The target is Cas2, a CRISPR-associated endonuclease from Gluconobacter.

Target sequence: MTSWIVSYDLRNAEGSQDYQPLWDYLKAHGAHRVQKSLWFLASPLSAKDLTKMLQSLIHPKDRILVAELVTNSWWVNAMPGTNDWVKANPPSR

Starting nanobody, numbered sequentially along the chain: EVQLQASGGGLVQAGGSLRLSCAASGSFLGLLIMAWYRQSPGKERELVAKSQSRFLEYADSVKGRFTISNDAAKNTVDLQMNSLKPEDTAVYYCNALVLVRRGGRLVTAEVWGQGTQVTVSS

In silico complex, binder last:
């Protein structure tokens, strides 16, 4: 299991039914929303395969980025529960 | 291993219709994207239609004439081709991005079906 940072730009509004598959996936896999368009997600997938998986749930022209969350990471005013999530899903390196 | 089986090609008069079907079989955890491509002699293979999540995408040259649809329960994707033109003559290929387990790892893989010939006579 690796802890990932997931960030996106969606062309439709987030309340759109079109993105319900993305929200369902993120919730089913215990993802935590850190900022409006940025989540932490633990997954056994590689960065490439996780990106392809998540990209398959959004519009073909939407933007998505996946990067490894490492111990040398810092945030200010993240959404509540971020520190607890990282304790439960610590970076590997 | 995952296999894609395409069917429904053939010879048809201009203005006619054909329905292509692609069925996925084998060992996979999910079908992530399903699409149809085509290749005419002397040209590059081009995307015709793609079904990705709740979004459908079409090549400009087929908009309004072709319709992609999927059936998740049957693991199939169909291409309804109406108002066919001679320039639609091509080998049509089914394509999928699948989620599979290989060697204990969960990975994505691109899979291609065998081509099916569509010939539109004037």
């Amino acid at each position: 299991m690796t802890s990932w940072i997931v960030s996106y730009d969606l062309r439709n509004a987030e309340g759109s039914q079109d993105y319900q598959p993305l929200w369902d996936y993120l919730k089913a896999h215990g993802a935590h929303r850190v900022q409006k368009s940025l989540w932490f997600l633990a997954s056994p997938l590689s960065a490439k395969d996780l990106t392809k998986m998540l990209q398959s749930l959004i519009h073909p022209k939407d933007r998505i980025l996946v990067a490894e969350l490492v111990t040398n990471s810092w945030w200010v005013n993240a959404m509540p529960g971020t520190n607890d999530w990282v304790k439960a899903n610590p970076p590997s390196r | 291993e995952v296999q894609l089986q395409a069917s429904g090609g053939g010879l048809v008069q201009a203005g006619g219709s054909l329905r292509l079907s692609c069925a996925a079989s084998g060992s996979f955890l999910g079908l992530l994207i399903m699409a149809w491509y085509r290749q005419s002699p002397g040209k590059e293979r081009e995307l015709v239609a793609k079904s990705q999540s709740r979004f459908l995408e079409y090549a400009d040259s087929v908009k309004g004439r072709f319709t992609i649809s999927n059936d998740a329960a049957k693991n199939t994707v169909d291409l309804q081709m109406n108002s066919l033109k001679p320039e639609d003559t091509a080998v049509y290929y089914c394509n999928a991005l699948v989620l599979v387990r290989r060697g204990g790892r969960l990975v994505t893989a691109e899979v291609w079906g065998q081509g099916t010939q569509v010939t539109v006579s004037s």

Every structure and every change in binding described here is computed, by a model that scores predicted interfaces, and none is measured.

Take the starting nanobody as the baseline. In CDR2, F55 lies against the target's D18, Y19, I58, H59 and P60, while in CDR3, L99 only grazes the target's L45. What happens with F to W at position 55 and L to E at position 99?

The mutant is a poorer predicted binder, and the baseline stays. The model does not settle on a placement for either new side chain, so the contacts cannot say which substitution is at fault, or why.

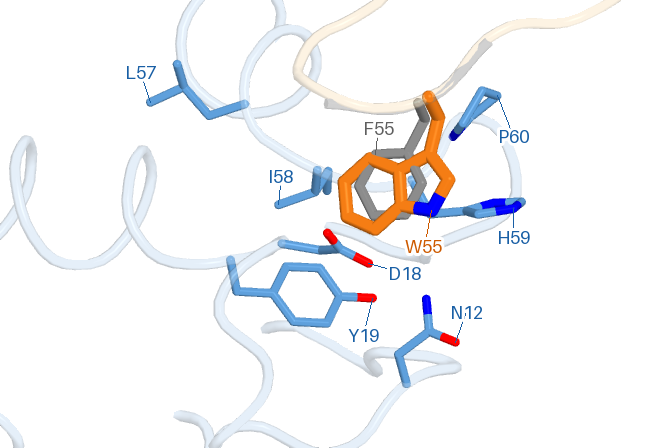
Close-up of F to W at position 55, with the old side chain in gray, the new one in orange and target residues in blue, among them D18, Y19, I58, H59 and P60. In every panel, a dashed line is a polar contact in that particular model; the description keeps to bonds found in a majority of the models.

Now try three substitutions on the same baseline: L to N at position 32, R to Y at position 54 and F to L at position 55. L32, in CDR1, sits against the target's M53. R54 uses its side chain to hydrogen-bond the backbone of Q17 and also meets D18 and P21. F55 covers the patch from D18 to P60. Does the trio help or hurt?

It is expected to reduce affinity greatly, so nothing is carried forward. No reliable contacts can be read for the new residues. One plausible part of the loss is at position 55, where leucine is smaller than phenylalanine and has no aromatic ring to offer Y19, H59 and P60.

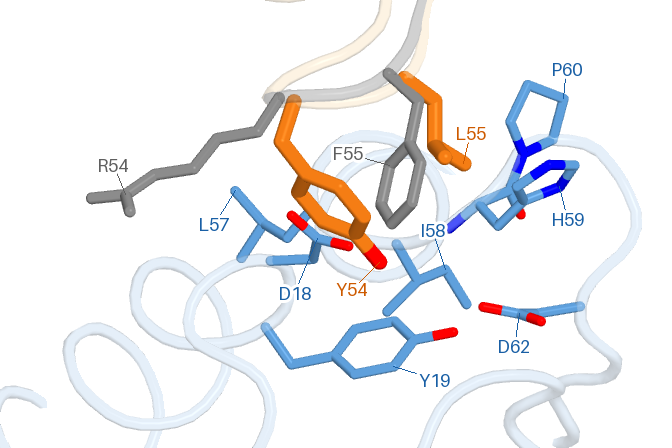
Close-up of R to Y at position 54 and F to L at position 55, laid onto the earlier design's pose, with D18, Y19, I58, H59 and P60 of the target.

Suppose R54 becomes V, giving up a charged side chain that reaches Q17, D18 and P21, and L106 becomes M in CDR3, where the leucine rests on the target's L45. How does this pair compare?

By the model it is about as likely to bind as the baseline, which is kept. V54 still meets D18 but loses Q17 and P21, and M106 makes only light contact with P44, L45 and D49. The lost contacts carry no visible price, perhaps because both new side chains are still nonpolar and able to pack.

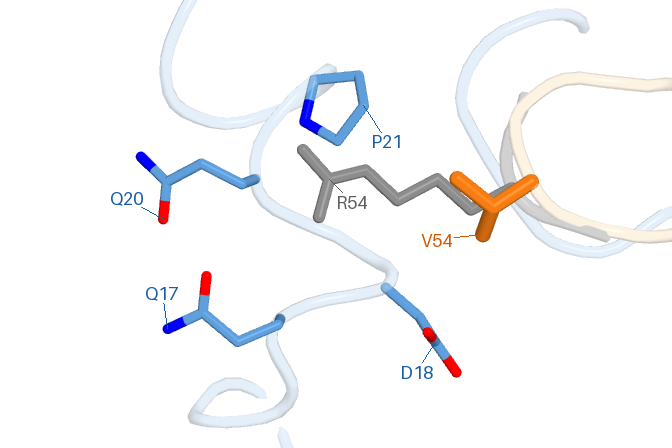
Close-up of R to V at position 54, with Q17, D18, Q20 and P21 of the target.

Return to F to W at position 55 and L to E at position 99, and add T to V at position 108. T108, in CDR3, hydrogen-bonds D49 through both its backbone and its side chain, and also touches K52. What does the third substitution change?

This mutant is a better predicted binder than the baseline, and all three substitutions are carried forward. W55 covers the same five residues F55 did, E99 now reaches M53, and V108 keeps its backbone hydrogen bond to D49 while losing the side-chain one. Since the first two substitutions do worse without the third, V108 makes the difference in this setting. A likely reason is that nonpolar valine has no polar group to satisfy when packed at the interface.

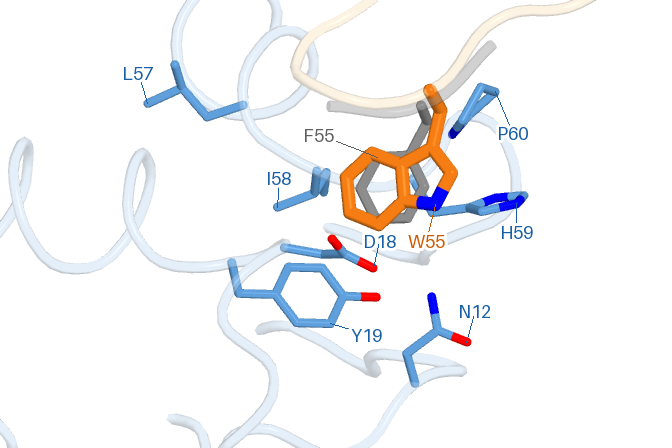
Close-up of F to W at position 55, with D18, Y19, I58, H59 and P60 of the target.

On the new baseline, consider L to I at position 32, I to V at position 33 and L to T at position 106. L32 sits on M53, I33 on S56, and L106 on L45. Two of these swaps are conservative and one is not. What is the result?

Binding is predicted to be impaired badly, and the baseline stands. The new side chains have no dependable placement. The change at 106 is a reasonable suspect, since threonine is smaller and more polar than the leucine that met L45, but the three are not separated.

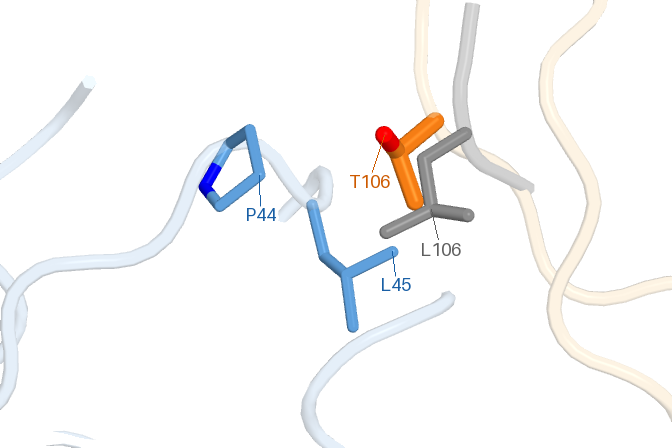
Close-up of L to T at position 106, with P44 and L45 of the target.

What if S53 becomes L and V107 becomes D? S53, in CDR2, shares a backbone-to-backbone hydrogen bond with S56, and its side chain hydrogen-bonds the backbone of L57. V107, in CDR3, lightly touches L45 and D49.

The mutant is far less likely to bind, by the model, and is dropped. Its contacts cannot be read with confidence. Both substitutions look costly on paper: leucine cannot make serine's side-chain hydrogen bond, and an aspartate at 107 would bring negative charge near D49.

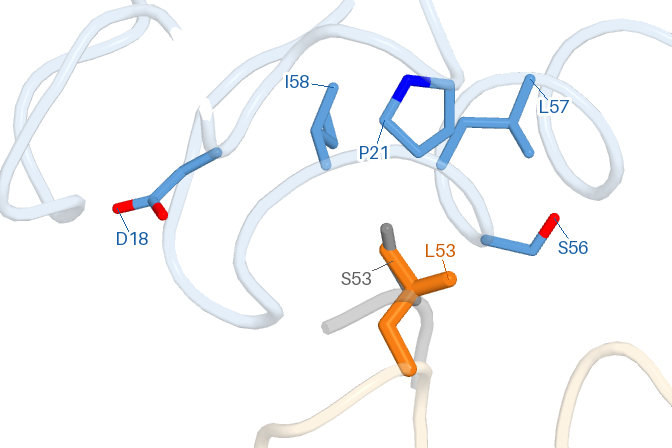
Close-up of S to L at position 53, with D18, P21, S56, L57 and I58 of the target.

Next come R to M at position 54, E to R at position 57 and L to G at position 106. R54 reaches Q17, D18 and P21, E57 rests on P60 from CDR2, and L106 covers L45. Can the baseline absorb all three?

It is expected to lose a great deal of affinity, so the baseline is unchanged. The model gives no trustworthy view of the altered contacts. Glycine has no side chain to put against L45, which may account for part of the drop.

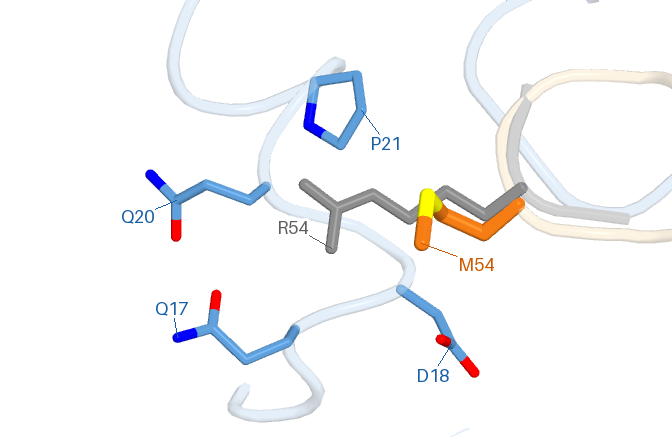
Close-up of R to M at position 54, with Q17, D18, Q20 and P21 of the target.

Consider W to L at position 55, L to F at position 106 and V to Y at position 108. W55 spans D18, Y19, I58, H59 and P60; L106 meets L45; V108 lies against D49 and K52 and holds D49 through its backbone. Does trading one aromatic for two others pay?

The trade makes a much poorer predicted binder, and none of it is kept. Where the new side chains go is uncertain. Leucine at 55 again gives up aromatic surface, and tyrosine may be too large for the space valine fills.

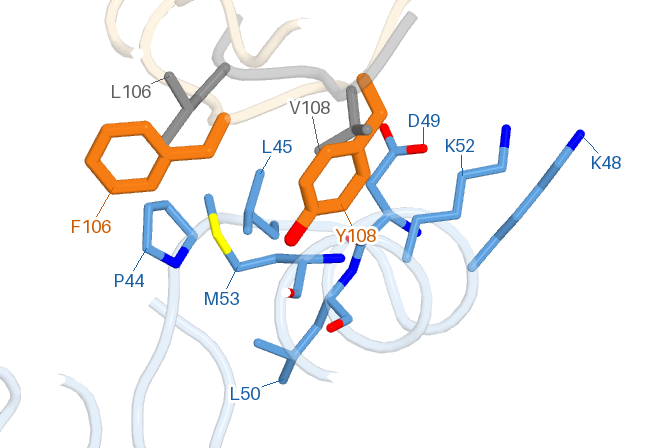
Close-up of V to Y at position 108 and L to F at position 106, laid onto the earlier design's pose, with P44, L45, D49, K52 and M53 of the target.

How does the baseline respond to L to D at position 32 and S to T at position 53? L32 touches M53, while S53 bonds to S56 and L57.

A large loss of binding is predicted, and the baseline holds. The new contacts are not resolved. Aspartate puts a charge where leucine met the nonpolar side chain of M53, a poor exchange; what threonine contributes cannot be told apart from it.

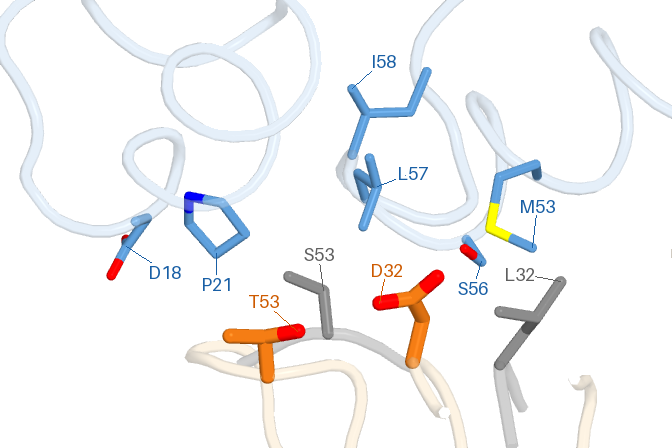
Close-up of S to T at position 53 and L to D at position 32, with M53, S56 and L57 of the target.

Now put L to Y at position 106 and V to N at position 108, the first facing L45 and the second facing D49 and K52. Would more polar side chains serve this part of CDR3?

By the model this mutant is far less likely to bind, and it is set aside. No settled contacts are available to explain it. Asparagine is polar where valine is not, which would fit a site that prefers a nonpolar side chain.

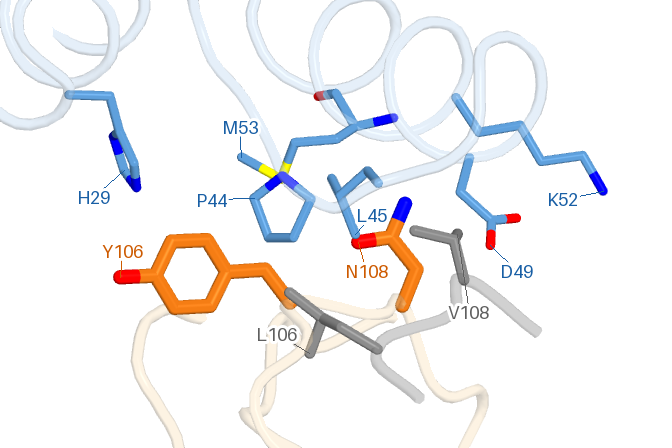
Close-up of V to N at position 108 and L to Y at position 106, with L45, D49, K52 and M53 of the target.

Two CDR3 residues without steady target contacts come next: V to L at position 100 and E to D at position 110. Can substitutions here matter?

They are predicted to improve binding, and both join the baseline. L100 still has no steady contact, while D110 now lightly touches K52. Opposite charges there may help a little, but the two substitutions are not tested apart, and the contacts explain only part of the gain at best.

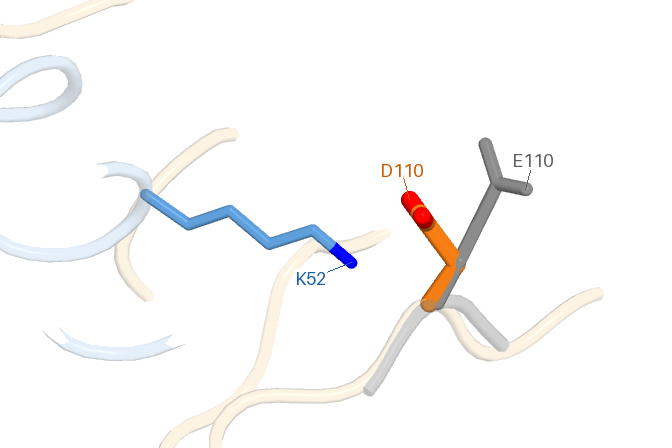
Close-up of E to D at position 110, with K52 of the target.

What follows from L to K at position 32 and S to G at position 53? In the current baseline L32 rests on M53, and S53 touches L57 and hydrogen-bonds its backbone.

Affinity is expected to fall sharply, so the baseline remains. K32 reaches M53 and S56, and G53 forms a backbone-to-backbone hydrogen bond with S56. R54 gains P21, but Q52 loses its hydrogen bond to the backbone of I58. Glycine also has no side chain with which to keep serine's bond to L57, a likely part of the cost.

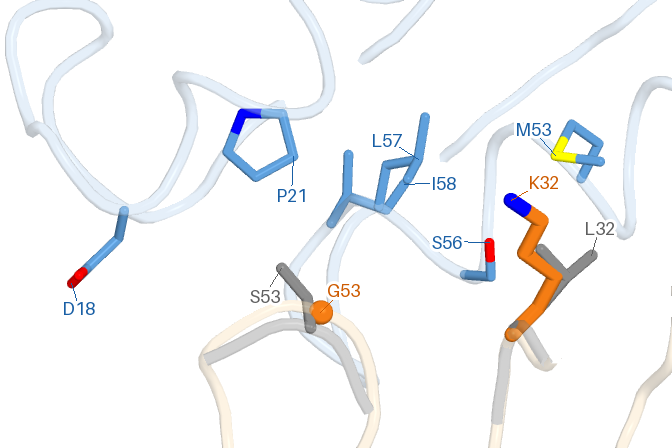
Close-up of S to G at position 53 and L to K at position 32, with M53, S56 and L57 of the target.

Try V to A at position 107 and V to D at position 108. V107 grazes L45 and D49; V108 now sits among L45, D49, K52 and M53, with its backbone bonded to D49. Which way does binding go?

Strongly downward, by prediction, and neither substitution is kept. The model is unsure of the resulting contacts. An aspartate at 108 would face D49, and two negative charges close together should repel.

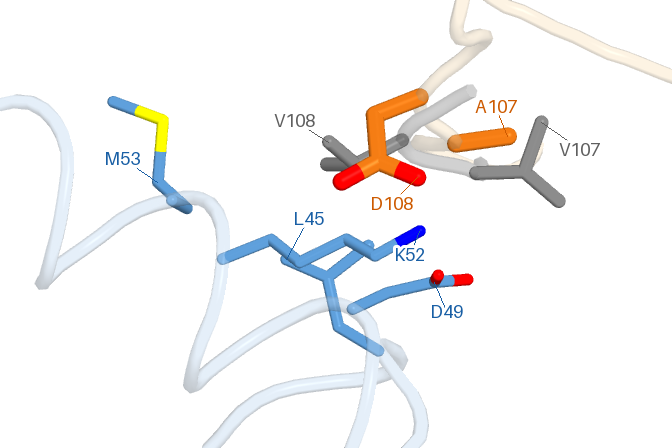
Close-up of V to D at position 108 and V to A at position 107, with L45, D49, K52 and M53 of the target.

What do E to T at position 57 and R to Y at position 101 do? E57 lies against P60, and R101, in CDR3, has no steady target contact.

This mutant is a better predicted binder, and both substitutions are carried forward. T57 touches P60 only lightly, and Y101 still has no steady contact. The contacts therefore do not explain the gain, and it cannot be assigned to either residue.

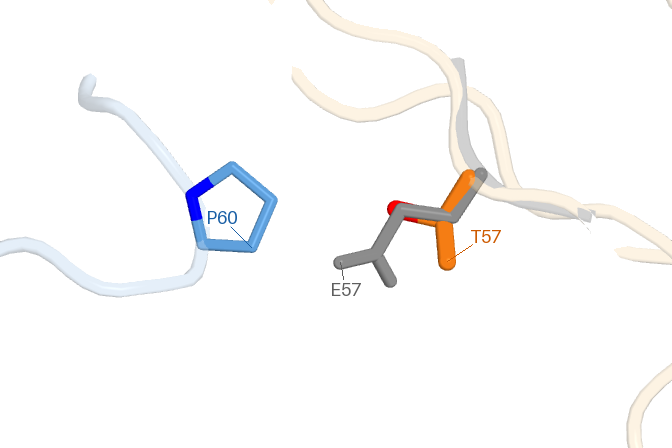
Close-up of E to T at position 57, with P60 of the target.

Suppose two CDR3 positions trade character: L to E at position 97, where leucine meets K52, and E to L at position 99, where glutamate meets M53. Does the exchange come out even?

It does not: the mutant is predicted to bind less well, and the baseline stays. E97 has only a slight contact with K52, and L99 only slight ones with L45 and M53. S53 gains a backbone-to-backbone hydrogen bond with S56, while R54 loses Q17 as a packing partner. Weaker packing at both substituted positions is the simplest explanation.

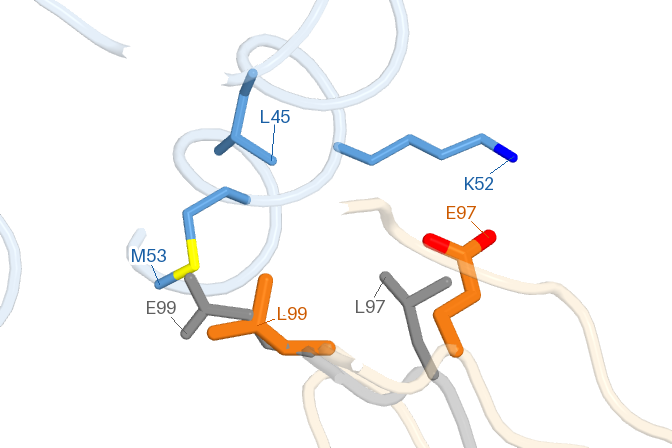
Close-up of E to L at position 99 and L to E at position 97, with L45, K52 and M53 of the target.

Can larger aromatics do better beside L45? Take L to F at position 106, where leucine covers L45, and V to Y at position 107, where valine grazes L45 and D49.

The pair is a much poorer predicted binder, and the baseline is retained. Yet F106 meets both P44 and L45, and Y107 touches the same residues V107 did. The contacts do not account for the loss; extra bulk is a possible cause, no more.

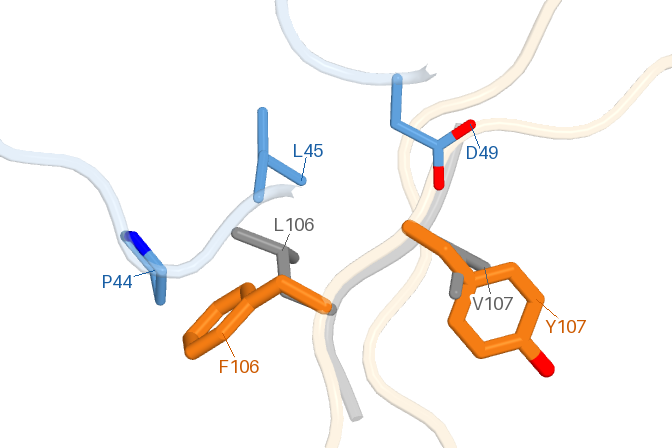
Close-up of L to F at position 106 and V to Y at position 107, with P44, L45 and D49 of the target.

Next, L to I at position 32, W to Y at position 55 and L to F at position 97. The old residues rest on M53, on the D18 to P60 patch, and on K52. Each replacement keeps a broadly similar character. Is that enough?

Not by the model, which expects a large drop in affinity, and the baseline stands. I32 meets K52, M53 and S56, and F97 stays on K52. Y55 hydrogen-bonds N12 and D18 but no longer touches Y19. Elsewhere, S53 gains a backbone-to-backbone bond with S56 and R54 loses its packing on Q17. Tyrosine's smaller aromatic surface may matter, though these contacts do not explain so large a fall.

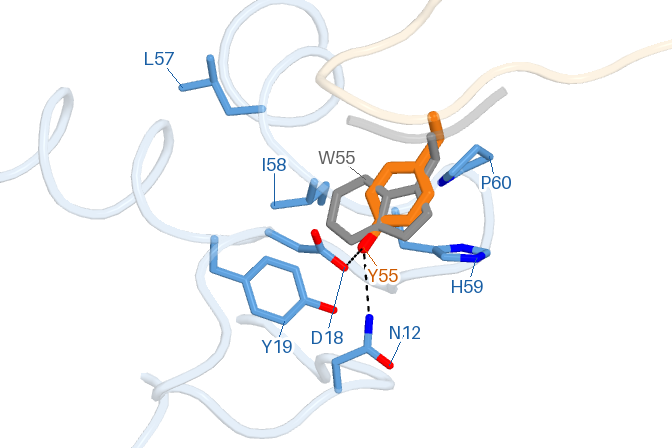
Close-up of W to Y at position 55, with N12, D18, I58, H59 and P60 of the target.

What about L to N at position 32 with S to T at position 53? The leucine touches M53; the serine touches L57 and bonds to its backbone.

The mutant is less likely to bind, by the model, and is not adopted. N32 meets M53 and S56 and hydrogen-bonds S56, while R54 gains a salt bridge with D18. Against that, T53 keeps L57 but loses the hydrogen bond, and R54 loses its own to the backbone of Q17. The new polar contacts seem not to repay what is lost.

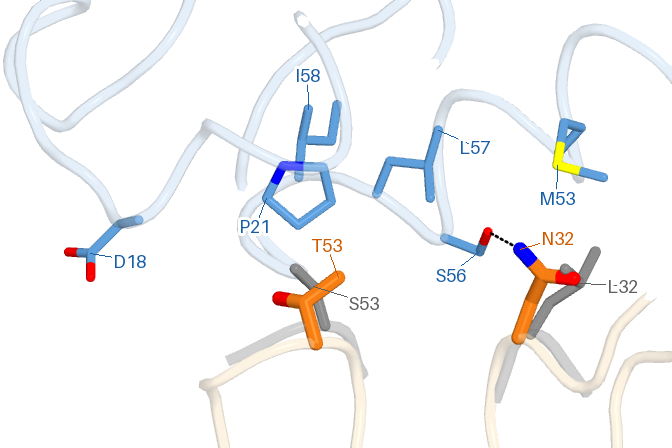
Close-up of S to T at position 53 and L to N at position 32, with D18, M53, S56 and L57 of the target.

Finally, consider E to L at position 99 and V to K at position 108. E99 rests on M53; V108 lies against L45, D49 and K52 and keeps its backbone bond to D49. Might a lysine exploit D49?

Binding is predicted to be severely impaired, and the baseline is unchanged. The new contacts are not resolved. Lysine could attract D49, but it would also bring positive charge close to K52, a likely drawback.

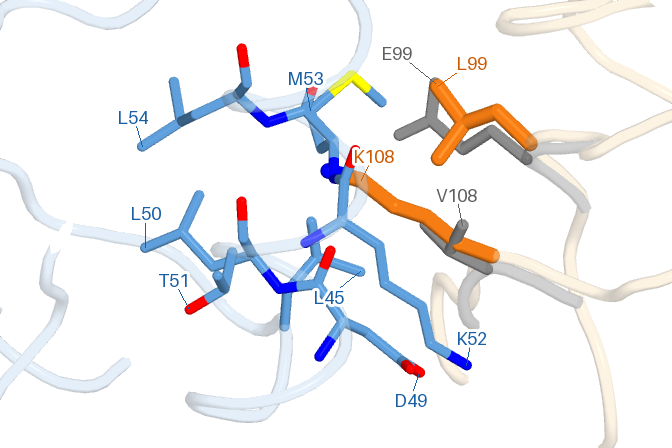
Close-up of V to K at position 108 and E to L at position 99, laid onto the earlier design's pose, with L45, D49, K52 and M53 of the target.

The best design is therefore the baseline completed by T57 and Y101. It also carries W55, E99, L100, V108 and D110, and is a far better predicted binder than the starting nanobody.

Final sequence: EVQLQASGGGLVQAGGSLRLSCAASGSFLGLLIMAWYRQSPGKERELVAKSQSRWLTYADSVKGRFTISNDAAKNTVDLQMNSLKPEDTAVYYCNALVELYRGGRLVVADVWGQGTQVTVSS

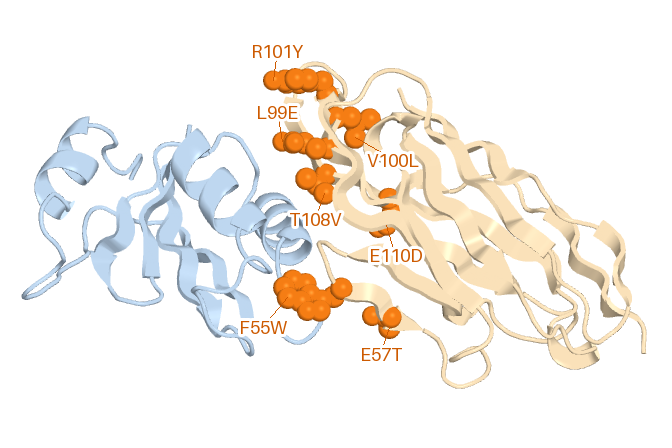
The whole final complex, with the target in pale blue, the binder in pale orange and the side chains that differ from the start as orange spheres.

What does this target want from a binder? The predictions favor a broad aromatic side chain at 55, over D18, Y19, I58, H59 and P60. Tryptophan serves in the best design, while leucine and tyrosine appear only in mutants that fall far behind. At 108 they favor a compact nonpolar residue beside L45, D49 and K52. Valine's advantage over threonine is the one effect isolated here, and Y, N, D and K all occur in strongly losing combinations.

Serine at 53 is worth keeping for its side-chain bond to the backbone of L57, since L, T and G all accompany losses. Leucine is favored at 32, against M53, and at 106, against L45, although methionine at 106 is tolerated alongside V54. That same result suggests that R54's contacts are useful but not essential. L97 on K52 and E99 on M53 also look worth keeping. Q52, never varied, bonds through its side chain to the backbones of Q55 and I58.

The things to avoid are charge at 32 or 108, a lost side chain at 53 or 106, and extra bulk at 108. Most of these warnings come from substitutions made together, so they are leanings rather than rules. Positions 57, 100, 101 and 110 show that gains can also be predicted where direct contact is slight or absent, for reasons the contacts leave largely open.